A glutamate on a helix, with tyrosines on either side of it in the fold, is the landmark of this site on a fibronectin/fibrinogen-binding protein from Bacillales. The binder is a nanobody, and both chains are numbered sequentially, without an antibody scheme. All structures here are computed, and every verdict on binding is a prediction from scoring them, not a measurement.

Target: MMRVANVNAFKQRANDLVRFVQQQLHKYQNKLAKLIEEYEQSKNKDTEQLYGELITANIYRIKQGDKEVTALNYYTNEEVVIPLNPTKSPSANAQYYYKQYNRMKTRERELQHQIQLTKDNIDYFSNNRTTITSYFCP

Starting nanobody: QVQLVESGGGLVQPGRSLRLSCAASGYDLSNNSVAWYRQAPGKQRELVASIFRRDITDYADSVKGRFTISRDNGKNTVYLQMNSLKPEDTAVYYCNVLIDGYWGQGTQVTVSS

Structure prediction before any mutation:
């Protein structure tokens, strides 16, 4: 034996490897879920771009101290209410929204990259588990 | 590296026309918002005209009907056609990419008899 005792030792080693791979898969799957949630939030960037444009197009009727402006959305023909920081000039309010758009656009690209890397790790450990299971744990 | 270059300024008599160009390199102006600003000596810089996505345009009241903003995506260039020029249009004119905050060096427009 090679024997029943040696088979059981191999089987226990295989079970330990499967457990380790399952722990890594769980880690990366949880990471992926968080990254996807953040990515969906970053898609709101189009609203920030629109608000910056509409403040710019209406800048002559906005005064520092205003808490909001109602403007026509040129793309949908619907009115929108845009929040303003009353302590900032109209141009500074437009710049705030442009900066938020740029921050969200950059974050979106970063998240796409990290999502792909995380998927690659999931694929790697999934293949390892399948190999171990097919060889040692039929 | 992004570069915006304004051109087409000069000295003209009242009632005449000028066409300003803003040519971009290192940055794609298509589907981006671009504006023309001007600054007269001793005055604050003011917004003159904007071109938004899908070529939606907006103008300051002082230039409506006289100025036209447009773009040629094939040349990566934004234009400001200035007709019926007045002495109060005298200023340095700047183009600006609204979203990214890029500015050109400016071109001088002087309207004088």
């Amino acid at each position: 034996m090679m024997r029943v005792a040696n088979v059981n030792a191999f089987k226990q080693r295989a079970n330990d490897l499967v457990r380790f791979v399952q722990q890594q898969l769980h880690k990366y799957q949880n990471k992926l879920a968080k990254l996807i949630e953040e990515y969906e939030q970053s898609k709101n960037k189009d609203t920030e771009q629109l608000y910056g444009e509409l403040i710019t197009a209406n800048i002559y009727r906005i005064k520092q101290g205003d808490k909001e402006v109602t403007a026509l959305n040129y793309y949908t023909n619907e009115e929108v209410v845009i929040p303003l920081n009353p302590t900032k000039s109209p141009s500074a309010n437009a710049q705030y929204y442009y900066k938020q758009y740029n921050r969200m656009k950059t974050r979106e690209r970063e998240l796409q990259h990290q999502i792909q890397l995380t998927k690659d790790n999931i694929d790697y450990f999934s293949n390892n588990r399948t190999t171990i299971t097919s060889y040692f744990c039929p | 590296q992004v570069q915006l270059v304004e051109s087409g300024g000069g000295l003209v008599q009242p009632g005449r026309s000028l066409r300003l160009s803003c040519a971009a390199s290192g940055y794609d102006l298509s589907n981006n918002s671009v504006a023309w600003y001007r600054q007269a000596p001793g005055k604050q810089r003011e917004l003159v005209a904007s071109i938004f996505r899908r070529d939606i345009t907006d103008y300051a009241d002082s230039v409506k009907g006289r100025f036209t903003i447009s773009r040629d995506n094939g040349k990566n260039t934004v234009y400001l056609q200035m007709n019926s020029l007045k002495p109060e249009d005298t200023a340095v004119y700047y183009c600006n990419v609204l979203i990214d905050g890029y500015w050109g060096q400016g071109t001088q427009v002087t309207v004088s008899s």

That glutamate is target E53, which initially forms a salt bridge with the binder's R53 and a hydrogen bond with its S33. CDR2 covers this helix and the target's loop residues Y74 and Y75, while CDR3 reaches target Y98, Y101 and N102. The framework meets target Y60. Each step mutates the current lead, meaning the best design so far.

Step 1, I56Y+L98Y, scores far below the starting design. Binder I56 originally rests against target Y74 and Y75, and binder L98 against target T56 and Y98. The variant has no reliable pose, so crowding by the larger rings is only a guess.

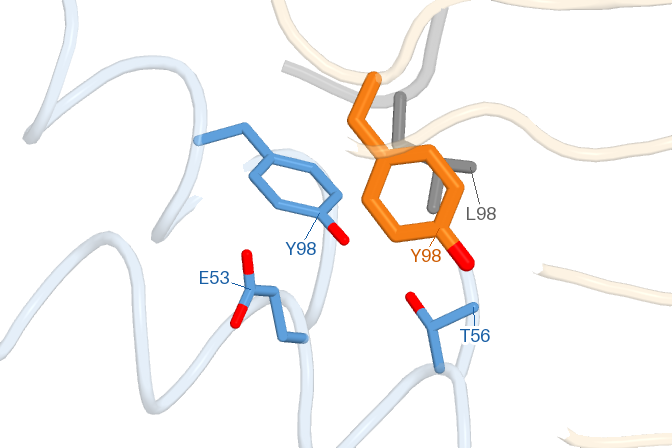
L98Y laid onto the earlier pose near target E53, T56 and Y98, with the old side chain gray, the new one orange and target residues blue. These views use one predicted model apiece and draw its polar contacts as dashes; the text follows the consensus of the predictions, so the two can differ.

Step 2, R53K+I56L, also ranks far worse. Lysine keeps the charge that pairs with target E53, and leucine keeps a hydrophobic group for the tyrosine loop, yet no convincing complex emerges. Shape may matter here, though either mutation could be responsible.

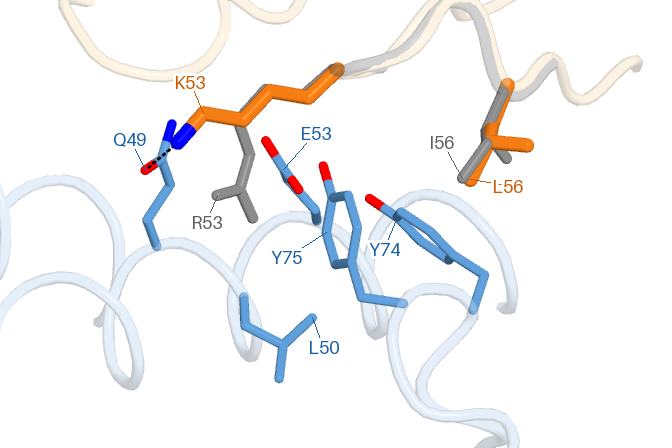
R53K+I56L beside target Q49, E53, Y74 and Y75.

Step 3, N31D+I56Y, is expected to enhance affinity and becomes the current lead. CDR1 position 31 has no stable contact before or after. The new tyrosine lies against target Y74, and binder R53 gains a backbone hydrogen bond to target Y75. Aromatic packing plausibly helps, although neither mutation is isolated. Tyrosine 56 is at least tolerated, which casts suspicion on L98Y in step 1.

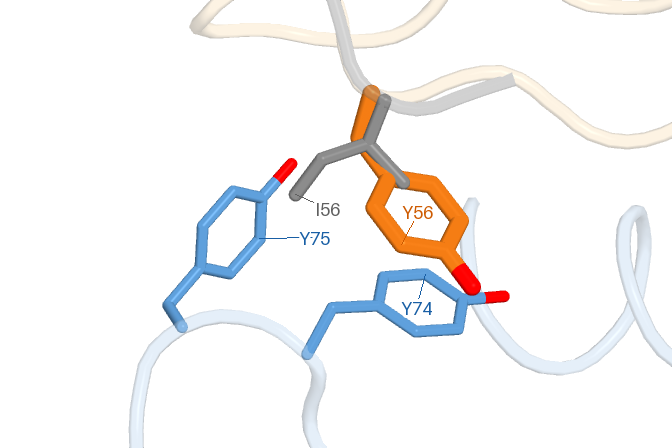
I56Y beside target Y74 and Y75.

In step 4, F52K+D100S is far inferior by the score. It removes a CDR2 ring lying across target E53, T56 and A57, along with a CDR3 aspartate that hydrogen-bonds to target N102. Lysine is probably a poor substitute for that flat surface, but the pose is too uncertain to tell.

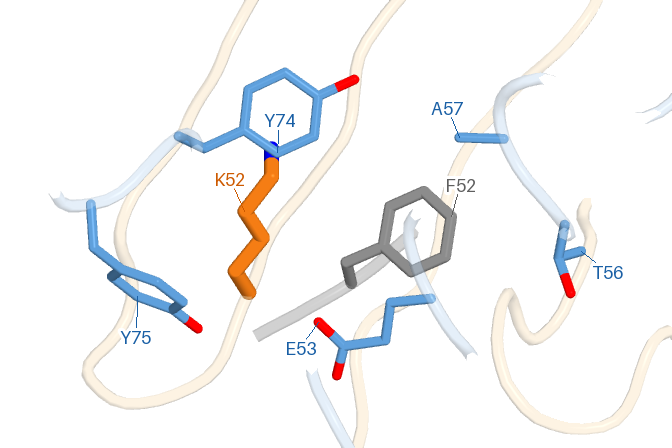
F52K among target E53, T56, A57, Y74 and Y75.

Step 5, Y56D+L98I, scores far below the current lead. Aspartate takes away the ring facing target Y74, while isoleucine moves the branch point of a side chain touching target T56 and Y98. Either could spoil the fit, and the binder cannot be placed reliably.

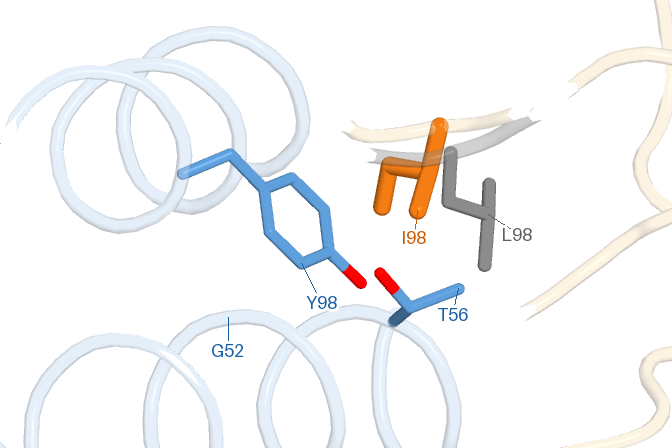
L98I laid onto the earlier pose, with target G52, T56 and Y98.

Step 6, S50A+I99L, is expected to reduce affinity sharply. In the current lead, S50 only grazes target T56, whereas I99 nestles among target Q49, Y98 and Y101 and makes a backbone hydrogen bond to N102. That makes I99L the likelier culprit, though no trustworthy pose confirms it.

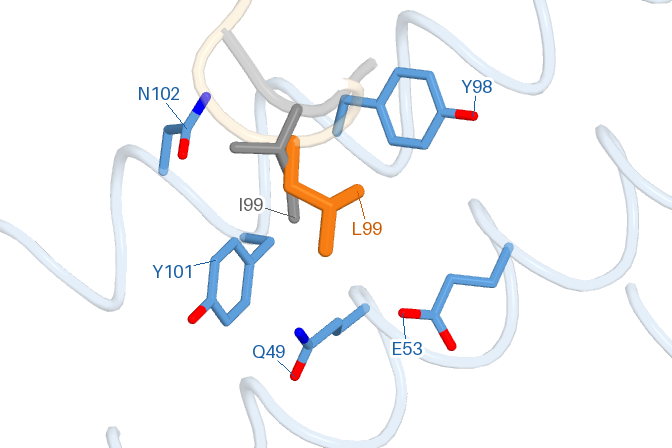
I99L near target Q49, Y98, Y101 and N102.

With R53S alone, step 7 ranks worse. The arginine ties together target Q49, E53 and Y75, while serine hydrogen-bonds only to E53. CDR3 also changes: binder L98 gains a backbone hydrogen bond to target Q95, but I99 loses target Q49 and N102. A short polar group apparently cannot replace arginine's reach and charge.

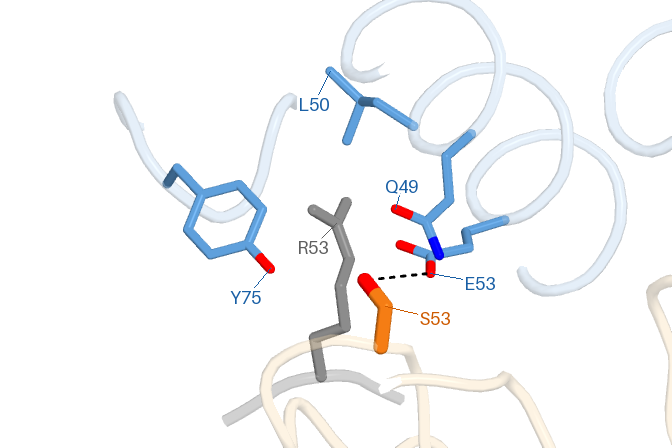
R53S with target Q49, L50, E53 and Y75.

Step 8, R53M+I99F, is inferior by the score. Phenylalanine keeps the isoleucine's partners, although neighboring L98 loses target T56. Methionine still touches target Q49 and makes backbone hydrogen bonds to E53 and Y75. It lacks the salt bridge and the hydrogen bond to Q49, a plausible but unisolated cause.

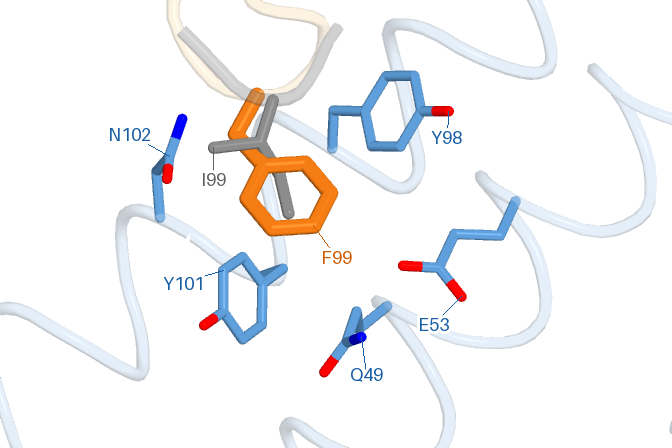
I99F among target Q49, Y98, Y101 and N102.

Step 9 tries I99L by itself and scores below the current lead. Leucine holds no lasting target contact, and binder D100 loses its hydrogen bond to target N102. Because the two side chains are isomers, hydrophobicity alone seems insufficient at this position.

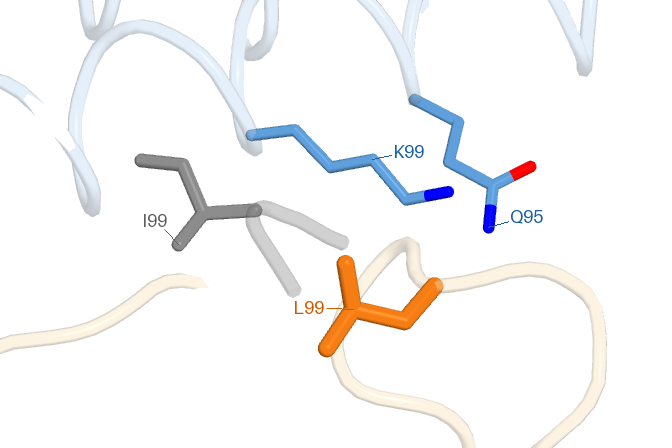
I99L, with the old binder laid onto the new pose, near target Q95 and K99.

Step 10, I99E, is superior by the score and is carried forward. Glutamate retains packing against target Y98 and Y101 and hydrogen-bonds to Q49, though the backbone bond to N102 goes. In CDR1, D31 gains a backbone hydrogen bond to target Q49, and S33 switches from target E53 to Y98. These gains apparently outweigh placing a negative charge near E53 and losing binder L98's contact with target T56.

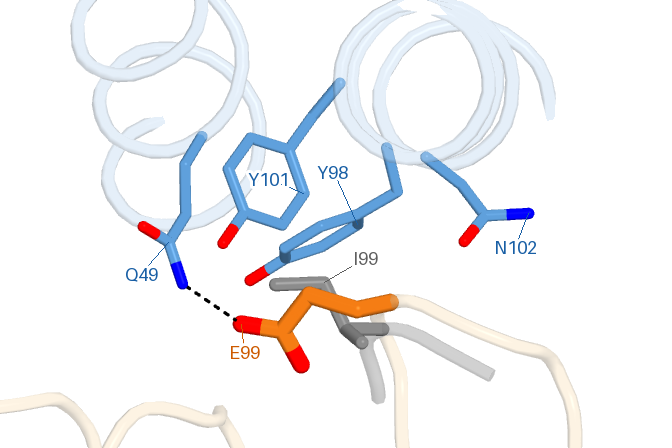
I99E with target Q49, Y98, Y101 and N102.

Step 11, F52M+L98H, ranks worse than this new lead. Histidine still lies against target Y98. Methionine keeps target E53, T56 and A57 but misses Y74, which F52 now reaches. The lost aromatic contact may explain the drop, though histidine could contribute.

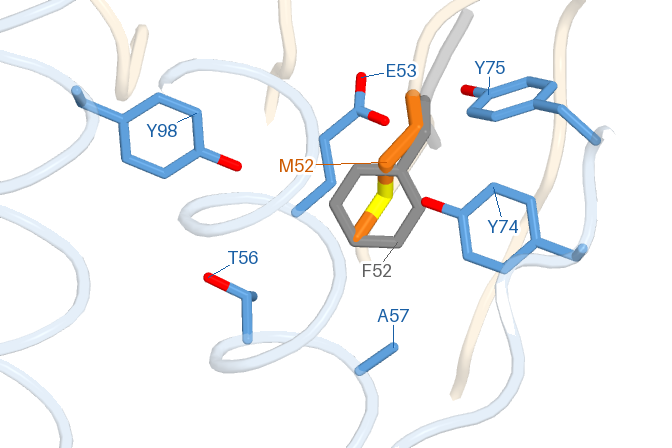
F52M amid target E53, T56, A57 and Y74.

F52Y, in step 12, is expected to reduce affinity greatly. The ring loses target T56, and binder S33 loses both its hydrogen bond and its packing with target Y98. The likely reading is that this snug spot cannot take an added hydroxyl without disturbing its surroundings.

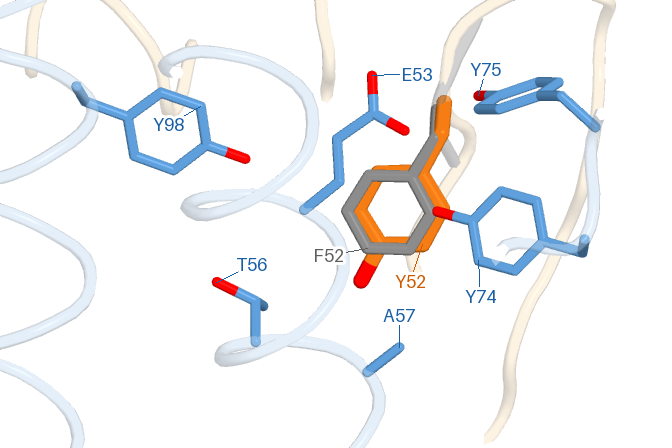
F52Y amid target E53, T56, A57, Y74 and Y98.

Step 13, Y27R, scores about level with the current lead and is not kept. A glancing CDR1 contact with target K105 becomes a close approach of positive charges, and binder D100 loses its hydrogen bond to target N102. The contacts do not explain why this costs so little.

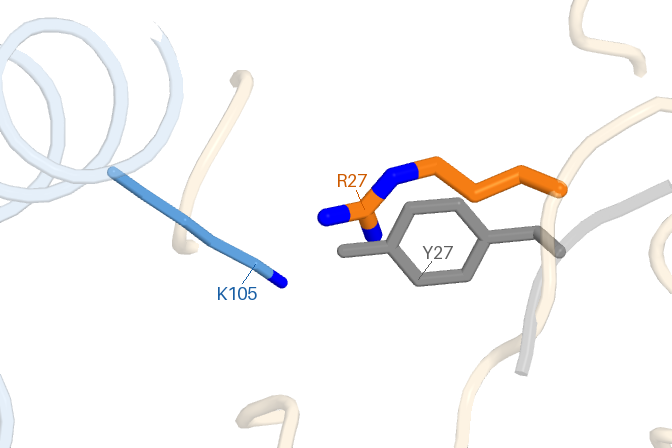
Y27R beside target K105.

Step 14, D58N+D100I, ranks better and becomes the current lead. Binder N58 stays against target A57 and adds a hydrogen bond to its backbone, plausibly because an amide can donate where a carboxylate cannot. Binder I100 merely brushes target N102, giving up the aspartate's hydrogen bond there and its salt bridge to target K105. The visible gain is at position 58, but the credit cannot be divided.

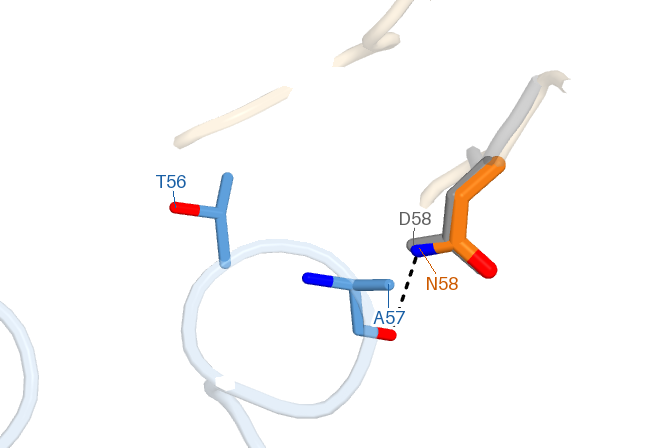
D58N beside target T56 and A57.

Step 15, R53L, is inferior by the score. Leucine keeps only the backbone hydrogen bond to target Y75. Although binder E99 gains packing against target Q49, S33 loses target Y98, and Y56 loses a hydrogen bond to the backbone of target Y74. Arginine's charged tip again appears to support a wider network.

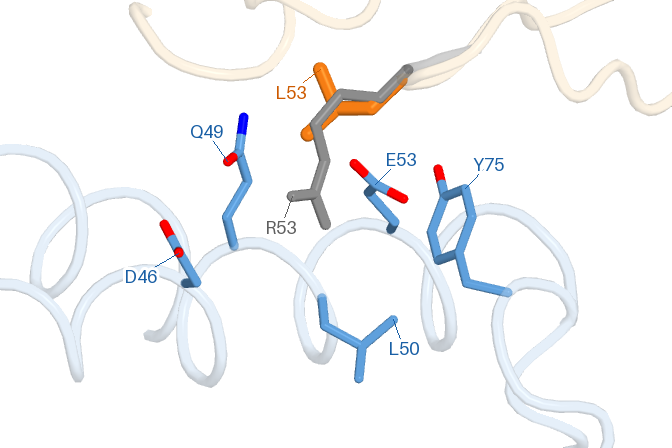
R53L near target D46, Q49, E53 and Y75.

Step 16, F52S, scores far below the current lead. Serine hydrogen-bonds to target Y75 but abandons the ring's packing. Binder R53 also loses hold of Y75, and S33 no longer rests against target Y98. A new hydrogen bond seems poor compensation for so much lost surface.

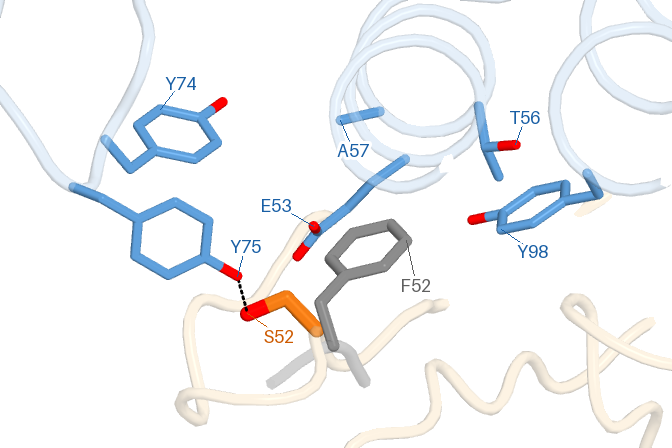
F52S with target E53, T56, A57, Y74, Y75 and Y98.

The best design overall is the one from step 14, carrying N31D+I56Y+D58N+I99E+D100I. It ranks far better than the start, and its interface is predicted with confidence.

Final nanobody: QVQLVESGGGLVQPGRSLRLSCAASGYDLSDNSVAWYRQAPGKQRELVASIFRRDYTNYADSVKGRFTISRDNGKNTVYLQMNSLKPEDTAVYYCNVLEIGYWGQGTQVTVSS

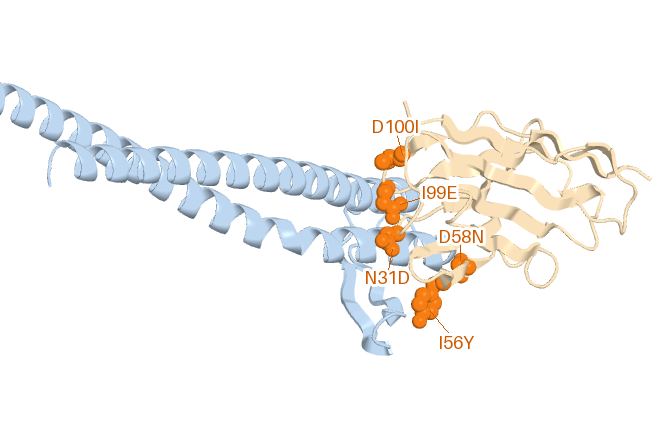
The whole final complex, with the target pale blue, the binder pale orange and side chains that differ from the start as orange spheres.

Against this target, the predictions favor a CDR2 built around phenylalanine at 52, spanning target E53, T56, A57 and Y74, and arginine at 53, linking target Q49, E53 and Y75. In CDR3 they prefer glutamate at 99, which combines packing against target Y98 and Y101 with a hydrogen bond to Q49. They also favor tyrosine at 56 against the target's tyrosine loop and asparagine at 58 against the backbone of target A57, though these gains come paired with N31D and D100I, respectively.

They argue against tyrosine or serine at binder position 52, uncharged residues at 53, and leucine at 99. Leucine is the safer choice at 98, although its replacements appear only in pairs. Above all, avoid assuming that a similar side chain is a safe one, since an extra hydroxyl or a shifted methyl group is enough to lower predicted affinity here.